Mutating a nanobody against Histone H5, Double-stranded RNA-specific adenosine deaminase

The target is listed as Histone H5, Double-stranded RNA-specific adenosine deaminase, from Homo sapiens.

Target sequence: GSHMASHPTYSEMIAAAIRAEGEGGGSSRQSIQAYIKSHYKVGHNKKEINRVLYSLLAAGVLKQTKGVPGSWALAK

Starting nanobody, numbered sequentially: QVKLQESGGGLVQPGGSLRLSCASSVPIFSDYYFGWYRQAPGKQRELVAGIDDDGQKYYADSVKGRFTISRDDAKNTVFLQMNSLTTEDTAVYYCNADDISLPPQNNYWGQGTQVTVSS

Predicted starting complex, target first:
Amino acid sequence: GSHMASHPTYSEMIAAAIRAEGEGGGSSRQSIQAYIKSHYKVGHNKKEINRVLYSLLAAGVLKQTKGVPGSWALAK
Amino acid sequence: QVKLQESGGGLVQPGGSLRLSCASSVPIFSDYYFGWYRQAPGKQRELVAGIDDDGQKYYADSVKGRFTISRDDAKNTVFLQMNSLTTEDTAVYYCNADDISLPPQNNYWGQGTQVTVSS
């Protein structure tokens, strides 16, 4: 059977974390993880967050700022 | 201190192939994510392909189906097999090791290897 997801996709949660931090040249891996932990019921999914960060970077959805890698920002 | 050394670049005709190597002073199966980046003249450095500590691979859309990232844990070496090259693939290619451990992230770069695709 199927069931309702308890949280948005990791892509959506990462984007929300970056937007919530606002202007500043990008968000750190740690601040994104902290935001997701405090706003969603996903447990300790640090590895999955890192995997999605790199997937989104490869797809051009995210960019790295401040001398790559180190800070994550929305590309557009 | 992590040291990375790229090799395998050169001049190749369109449609040709090259294999890049990145020798690493740190174990490639540890907490490091490895990536190949490229920088063409006048452009920003961009991720081409990445491989994580579990072997999961990531590719830029522009190279999917043509490039393959891989690793050889015994030789501490990451590879980029580049097939069906076009002039748009001309760039300096850099190897990067991203320390994803907590706390602060550190990353390291090789010196780069030039890939030139020209008839």
């Amino acid at each position: 059977g199927s069931h309702m997801a308890s949280h948005p996709t990791y892509s959506e949660m990462i984007a929300a974390a970056i937007r919530a931090e606002g202007e500043g040249g990008g968000s750190s891996r740690q601040s994104i993880q902290a935001y997701i932990k405090s706003h969603y019921k996903v447990g300790h999914n640090k590895k999955e967050i890192n995997r999605v960060l790199y997937s989104l970077l490869a797809a051009g959805v995210l960019k790295q700022t401040k001398g790559v890698p180190g800070s994550w920002a929305l590309a557009k | 201190q992590v040291k990375l050394q790229e090799s395998g670049g050169g001049l190749v005709q369109p449609g040709g192939s090259l294999r890049l190597s990145c020798a690493s002073s740190v174990p490639i199966f540890s907490d490091y994510y490895f990536g190949w980046y490229r920088q063409a003249p006048g452009k920003q450095r961009e991720l081409v392909a990445g491989i994580d500590d579990d072997g999961q691979k990531y590719y830029a859309d522009s190279v999917k189906g043509r490039f393959t990232i891989s690793r050889d844990d015994a030789k501490n070496t990451v590879f980029l097999q580049m097939n069906s090259l076009t002039t748009e693939d001309t760039a300096v290619y850099y190897c990067n090791a991203d320390d994803i451990s907590l706390p602060p992230q550190n990353n390291y770069w090789g010196q780069g290897t030039q890939v030139t695709v020209s008839s």

Every structure and outcome here is a model's prediction, and none comes from an experiment.

1. The binder's D54 in CDR2 forms salt bridges with target K47 and R51. Its D98 in CDR3 bridges to target R29, hydrogen-bonds to Y54 and rests against Y54 and P69. What do D54W and D98Q do? Prediction: The variant scores far below the starting design, which remains the incumbent. The model cannot place it reliably, perhaps because two acids facing a positively charged surface are gone.

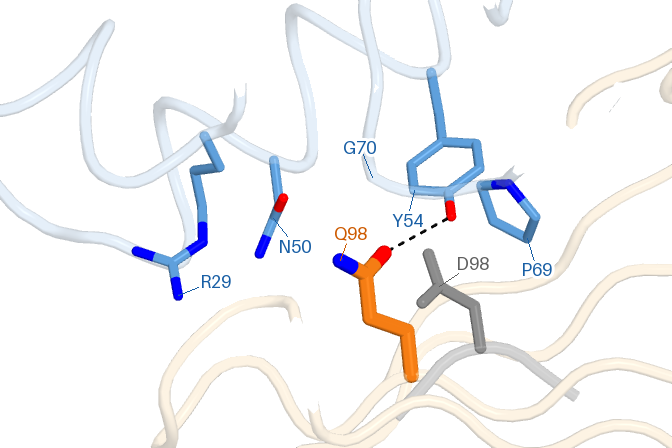
D98Q near target R29, Y54 and P69, with the old side chain gray, the new one orange and target residues blue. The close-ups each come from a single predicted structure, whose polar contacts are dashed; some don't hold up in repeat predictions, and the text doesn't count them.

2. In CDR3, D99 grazes target R29 and L102 lies against target K46. How do D99N and L102G fare? Prediction: This is a better predicted binder and becomes the incumbent. N99 still grazes R29, while the backbone of G102 hydrogen-bonds to target Q30. Binder P104 gains packing against target G70, and binder Q105 stops packing against R29. Glycine may let the loop settle differently, though either mutation could be responsible.

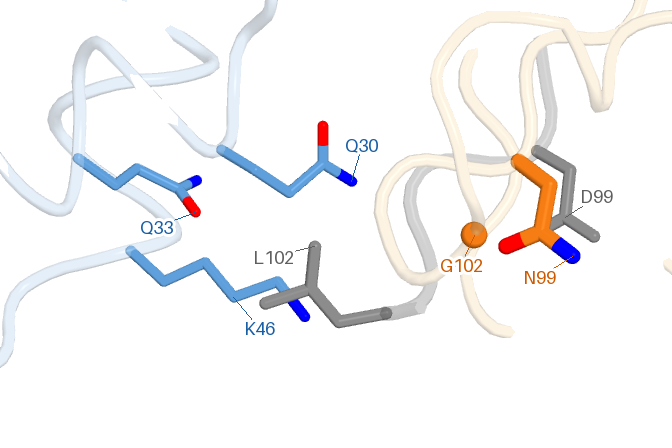
L102G and D99N, with target Q30, Q33 and K46.

3. Y58 in CDR2 leans on target R51, Y54 and S55, while binder D98 engages target R29, Y54 and P69. What follows from Y58I and D98V? Prediction: The pair is predicted to diminish binding greatly. I58 keeps Y54 and S55 but trades R51 for target A58. V98 only skims Y54 and P69, and packing on target N50 and G70 also disappears. Losing aspartate's salt bridge and hydrogen bond probably contributes.

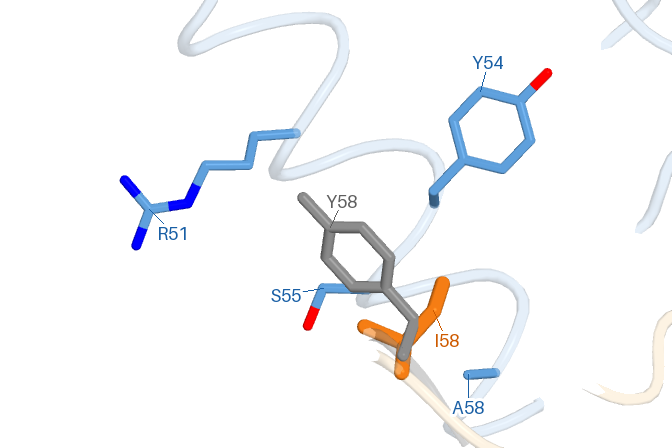
Y58I beside target R51, Y54, S55 and A58.

4. D53 in CDR2 forms a salt bridge with target K47, and I100 in CDR3 sits against target R29 and N50. What about D53Q with I100D? Prediction: The variant scores below the incumbent. Q53 hardly reaches K47. D100 hydrogen-bonds to N50 but leaves R29, and binder P104 loses target G70. A charge at position 100 may be unwelcome, though its effect cannot be separated from that of D53Q.

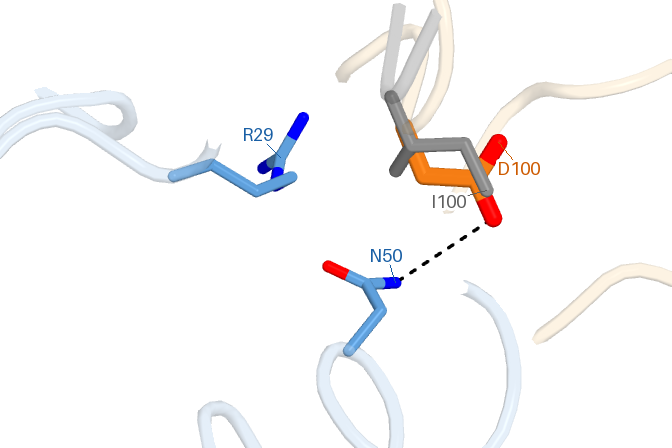
I100D with target R29 and N50.

5. What if binder Y58, against target R51, Y54 and S55, and binder D98, paired with target R29, undergo Y58F and D98K? Prediction: By the model, this variant is far less likely to bind. No dependable pose emerges. Phenylalanine removes only a hydroxyl, whereas lysine reverses the charge facing R29, so repulsion is the likelier explanation.

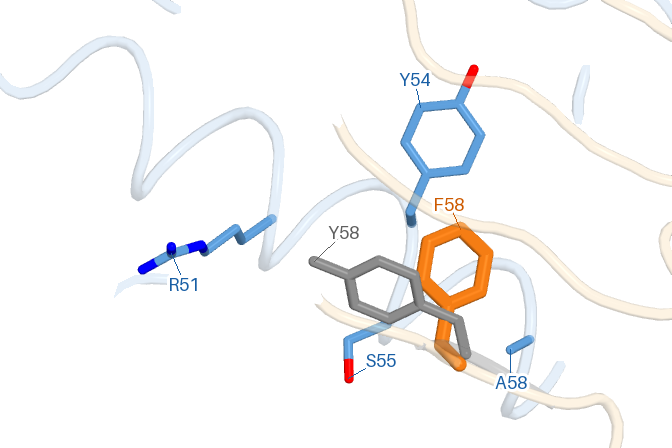
Y58F overlaid on the earlier design's pose, near target R51, Y54 and S55.

6. Q56 in CDR2 brushes target R51, and binder D98 holds target R29, Y54 and P69. How do Q56E and D98E compare? Prediction: They make a much poorer predicted binder, whose position on the target is uncertain. Glutamate preserves the charge at 98, so its extra length may matter, but E56 could share the blame.

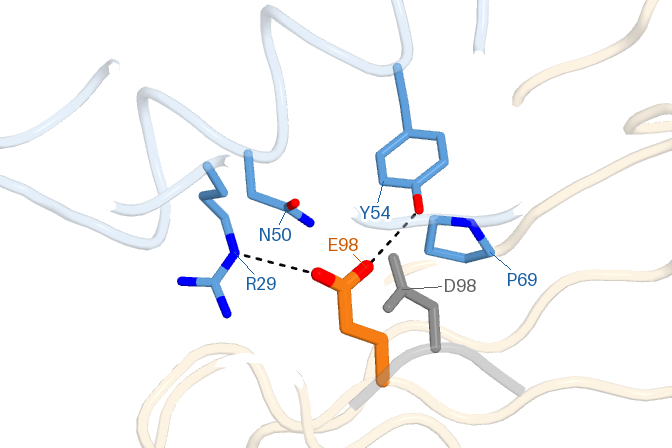
D98E with target R29, N50, Y54 and P69.

7. Y33 in CDR1 rests on target N50 and Y54, and binder D53 pairs with target K47. What comes of Y33F and D53S? Prediction: The variant scores above the incumbent and replaces it. F33 packs against Y54 alone, and S53 only grazes K47. That salt bridge thus seems dispensable, perhaps because binder D54 also pairs with K47, and the ring at 33 appears not to need its hydroxyl.

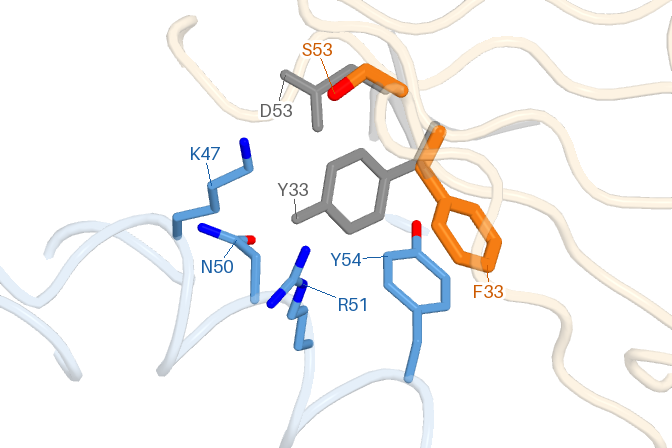
Y33F and D53S near target K47, N50 and Y54.

8. In CDR3, the backbone of G102 hydrogen-bonds to target Q30, while P104 lies against target S28 and Q30. What is the effect of G102L and P104G? Prediction: The variant scores about level with the incumbent, which stays. Both new residues skim target R29, G104 also skims G70, and binder W109 loses target V68. The contacts do not explain the tie, though it suggests that the Q30 bond is not essential.

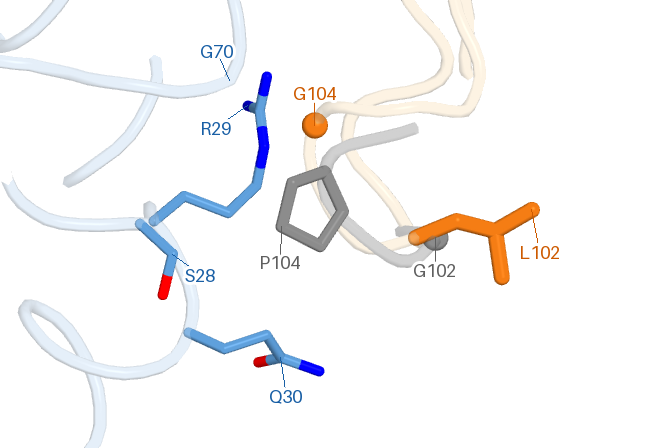
P104G and G102L with target S28, R29, Q30 and G70.

9. Binder Q56 lightly touches target R51, and binder I100 packs against target N50. Where do Q56R and I100T lead? Prediction: Together they are predicted to boost binding, and both are carried forward. T100 keeps the N50 contact, while R56 brings a positive charge close to R51, which is normally unfavorable. Small, polar threonine may suit its asparagine neighbor, but the contacts offer no clear reason for the gain.

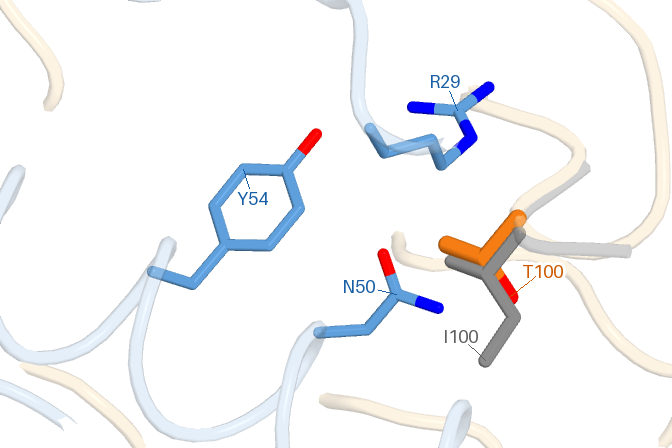
I100T beside target R29, N50 and Y54.

10. G55 in CDR2 has no lasting contact with the target, and P103 in CDR3 just brushes target R29 and Q30. What happens with G55R and P103S? Prediction: Modelled binding is essentially unchanged, and the incumbent is kept. Neither new residue engages the target consistently, which probably explains the tolerance.

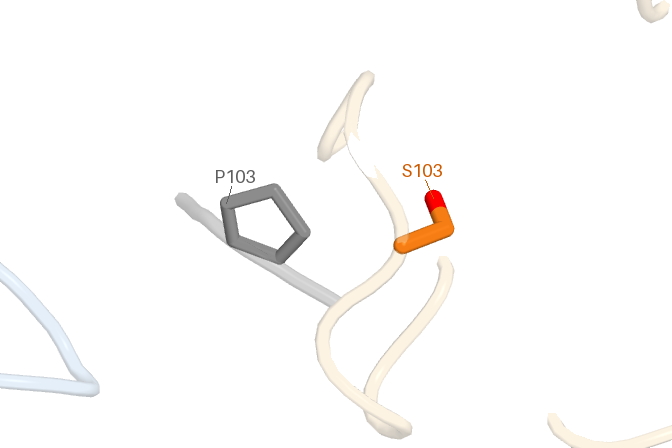
P103S, with the old binder overlaid on the new pose and no target residue near enough to draw.

11. Binder F33 rests on target Y54, and binder D98 contacts target R29, Y54 and P69. How does F33M with D98E perform? Prediction: It is a poorer predicted binder. M33 still meets Y54. E98 retains the Y54 hydrogen bond and P69 packing but loses the R29 salt bridge, suggesting that the longer acid fits less well. Losing the ring at 33 may also hurt.

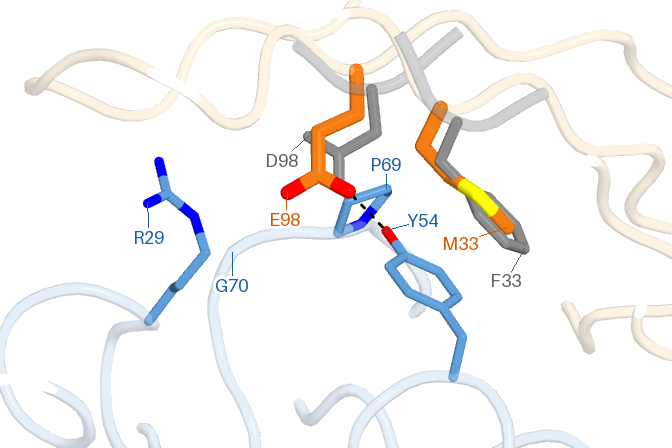
D98E and F33M near target R29, Y54 and P69.

12. In CDR2, D52 forms a salt bridge with target R51, and Y58 covers target R51, Y54 and S55. What do D52E and Y58R bring? Prediction: The variant scores far below the incumbent. E52 touches R51 without a salt bridge. R58 packs only against S55 and puts its positive charge near R51, while binder D54 loses its bridge to target K47. Disrupted charge pairing and lost aromatic packing are plausible causes.

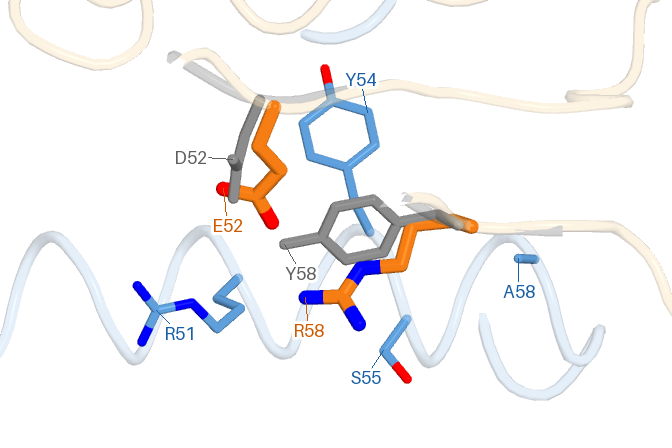
Y58R and D52E with target R51, Y54 and S55.

13. With binder F33 against target Y54 and binder T100 against target N50, what results from F33L and T100I? Prediction: The model finds this variant less likely to bind. Both packing contacts persist and I100 adds a backbone hydrogen bond to N50, but binder N99 loses one to target R29. Leucine may match Y54 less well than a flat ring does, or isoleucine may shift CDR3.

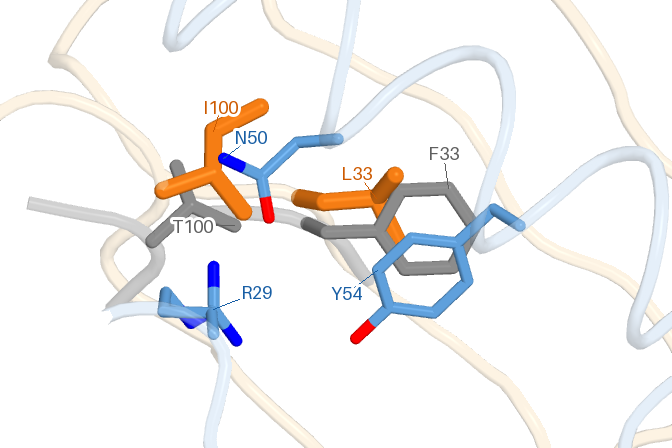
T100I and F33L beside target R29, N50 and Y54.

14. Binder F33 meets target Y54, and binder P104 sits on target S28 and G70. How do the bulkier F33W and P104Y fare? Prediction: These mutations are predicted to diminish binding. W33 stays on Y54, but Y104 merely grazes target Q30, and binder N99 loses its backbone bond to target R29. The added bulk, or the loss of proline's rigidity, may unsettle CDR3.

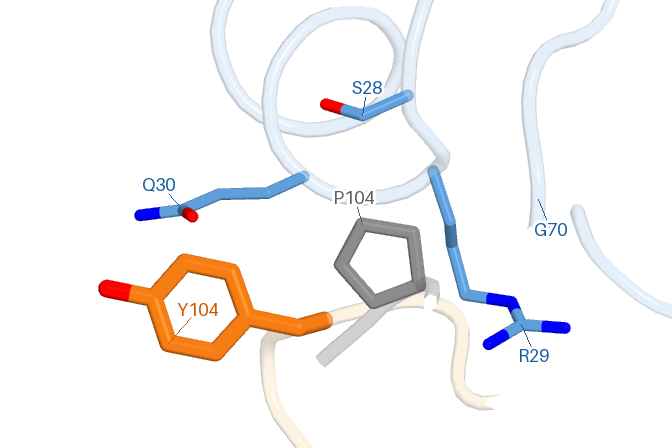
P104Y with target S28, R29, Q30 and G70.

15. Suppose binder F33, on target Y54, and binder T100, on target N50, are changed by F33L and T100H. What then? Prediction: The result is a poorer predicted binder. L33 keeps Y54 and H100 reaches both target R29 and N50, but binder D98 no longer packs against target P69. Histidine may crowd D98, and the missing ring at 33 is again a suspect.

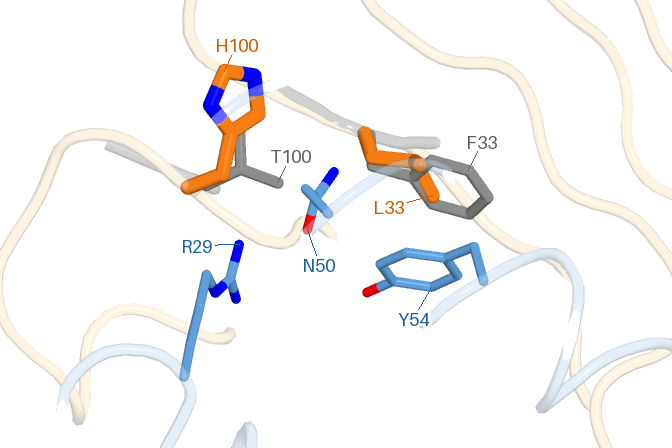
T100H and F33L near target R29, N50 and Y54.

16. N107 in CDR3 lies against target P69, and binder F33 against target Y54. What do F33S and N107D change? Prediction: The variant scores below the incumbent. Both contacts survive, and binder T100 gains packing against target R29, so the contacts leave the drop unexplained. Serine may offer Y54 too little surface, and proline gives the new acid no charge to pair with.

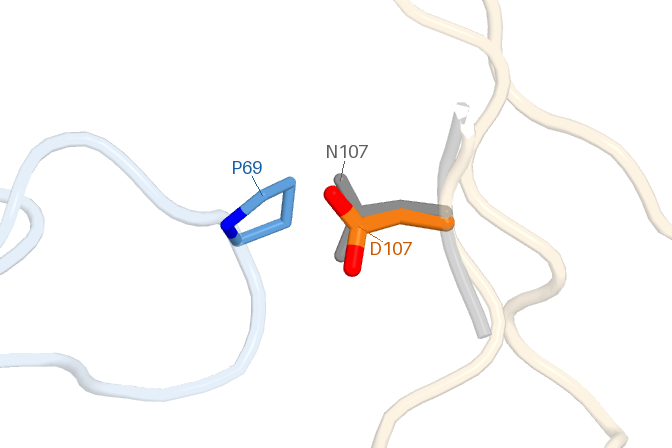
N107D beside target P69.

The best design overall is variant 9, carrying Y33F, D53S, Q56R, D99N, I100T and L102G. It is a far better predicted binder than the start, and its interface is modelled with moderate confidence.

Final sequence: QVKLQESGGGLVQPGGSLRLSCASSVPIFSDYFFGWYRQAPGKQRELVAGIDSDGRKYYADSVKGRFTISRDDAKNTVFLQMNSLTTEDTAVYYCNADNTSGPPQNNYWGQGTQVTVSS

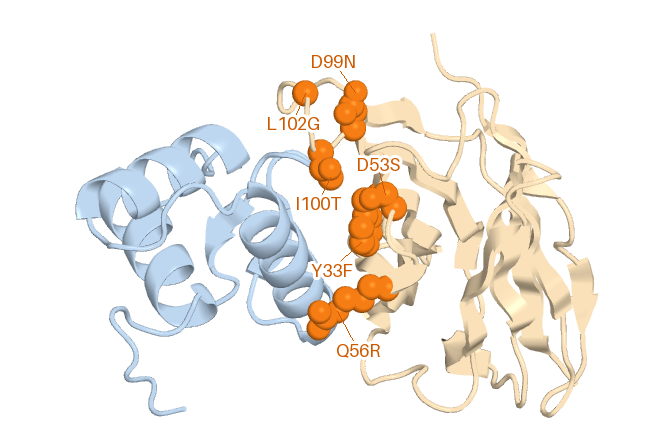
The final complex, with the target pale blue, the binder pale orange and side chains that differ from the start as orange spheres.

What does this target want from a binder? The predictions favor short acids facing its basic residues: binder D98 for target R29 and the hydrogen bond to Y54, binder D52 for target R51, and binder D54 for target K47 and R51. They also favor the binder's aromatic F33 and Y58 against Y54 on the target's helix, and accommodate small residues at 100 and 102. Framework Y37 meets target Q64 and framework L47 meets target L57 and A58, though neither is varied. Binder positions 53, 55 and 103 appear more forgiving.

The predictions argue most strongly against replacing D98, even with glutamate, or disturbing D52, D54 and Y58. They also disfavor variants with methionine, leucine, serine or tryptophan at 33. Because the mutations all come in pairs, each preference at a single position remains an inference.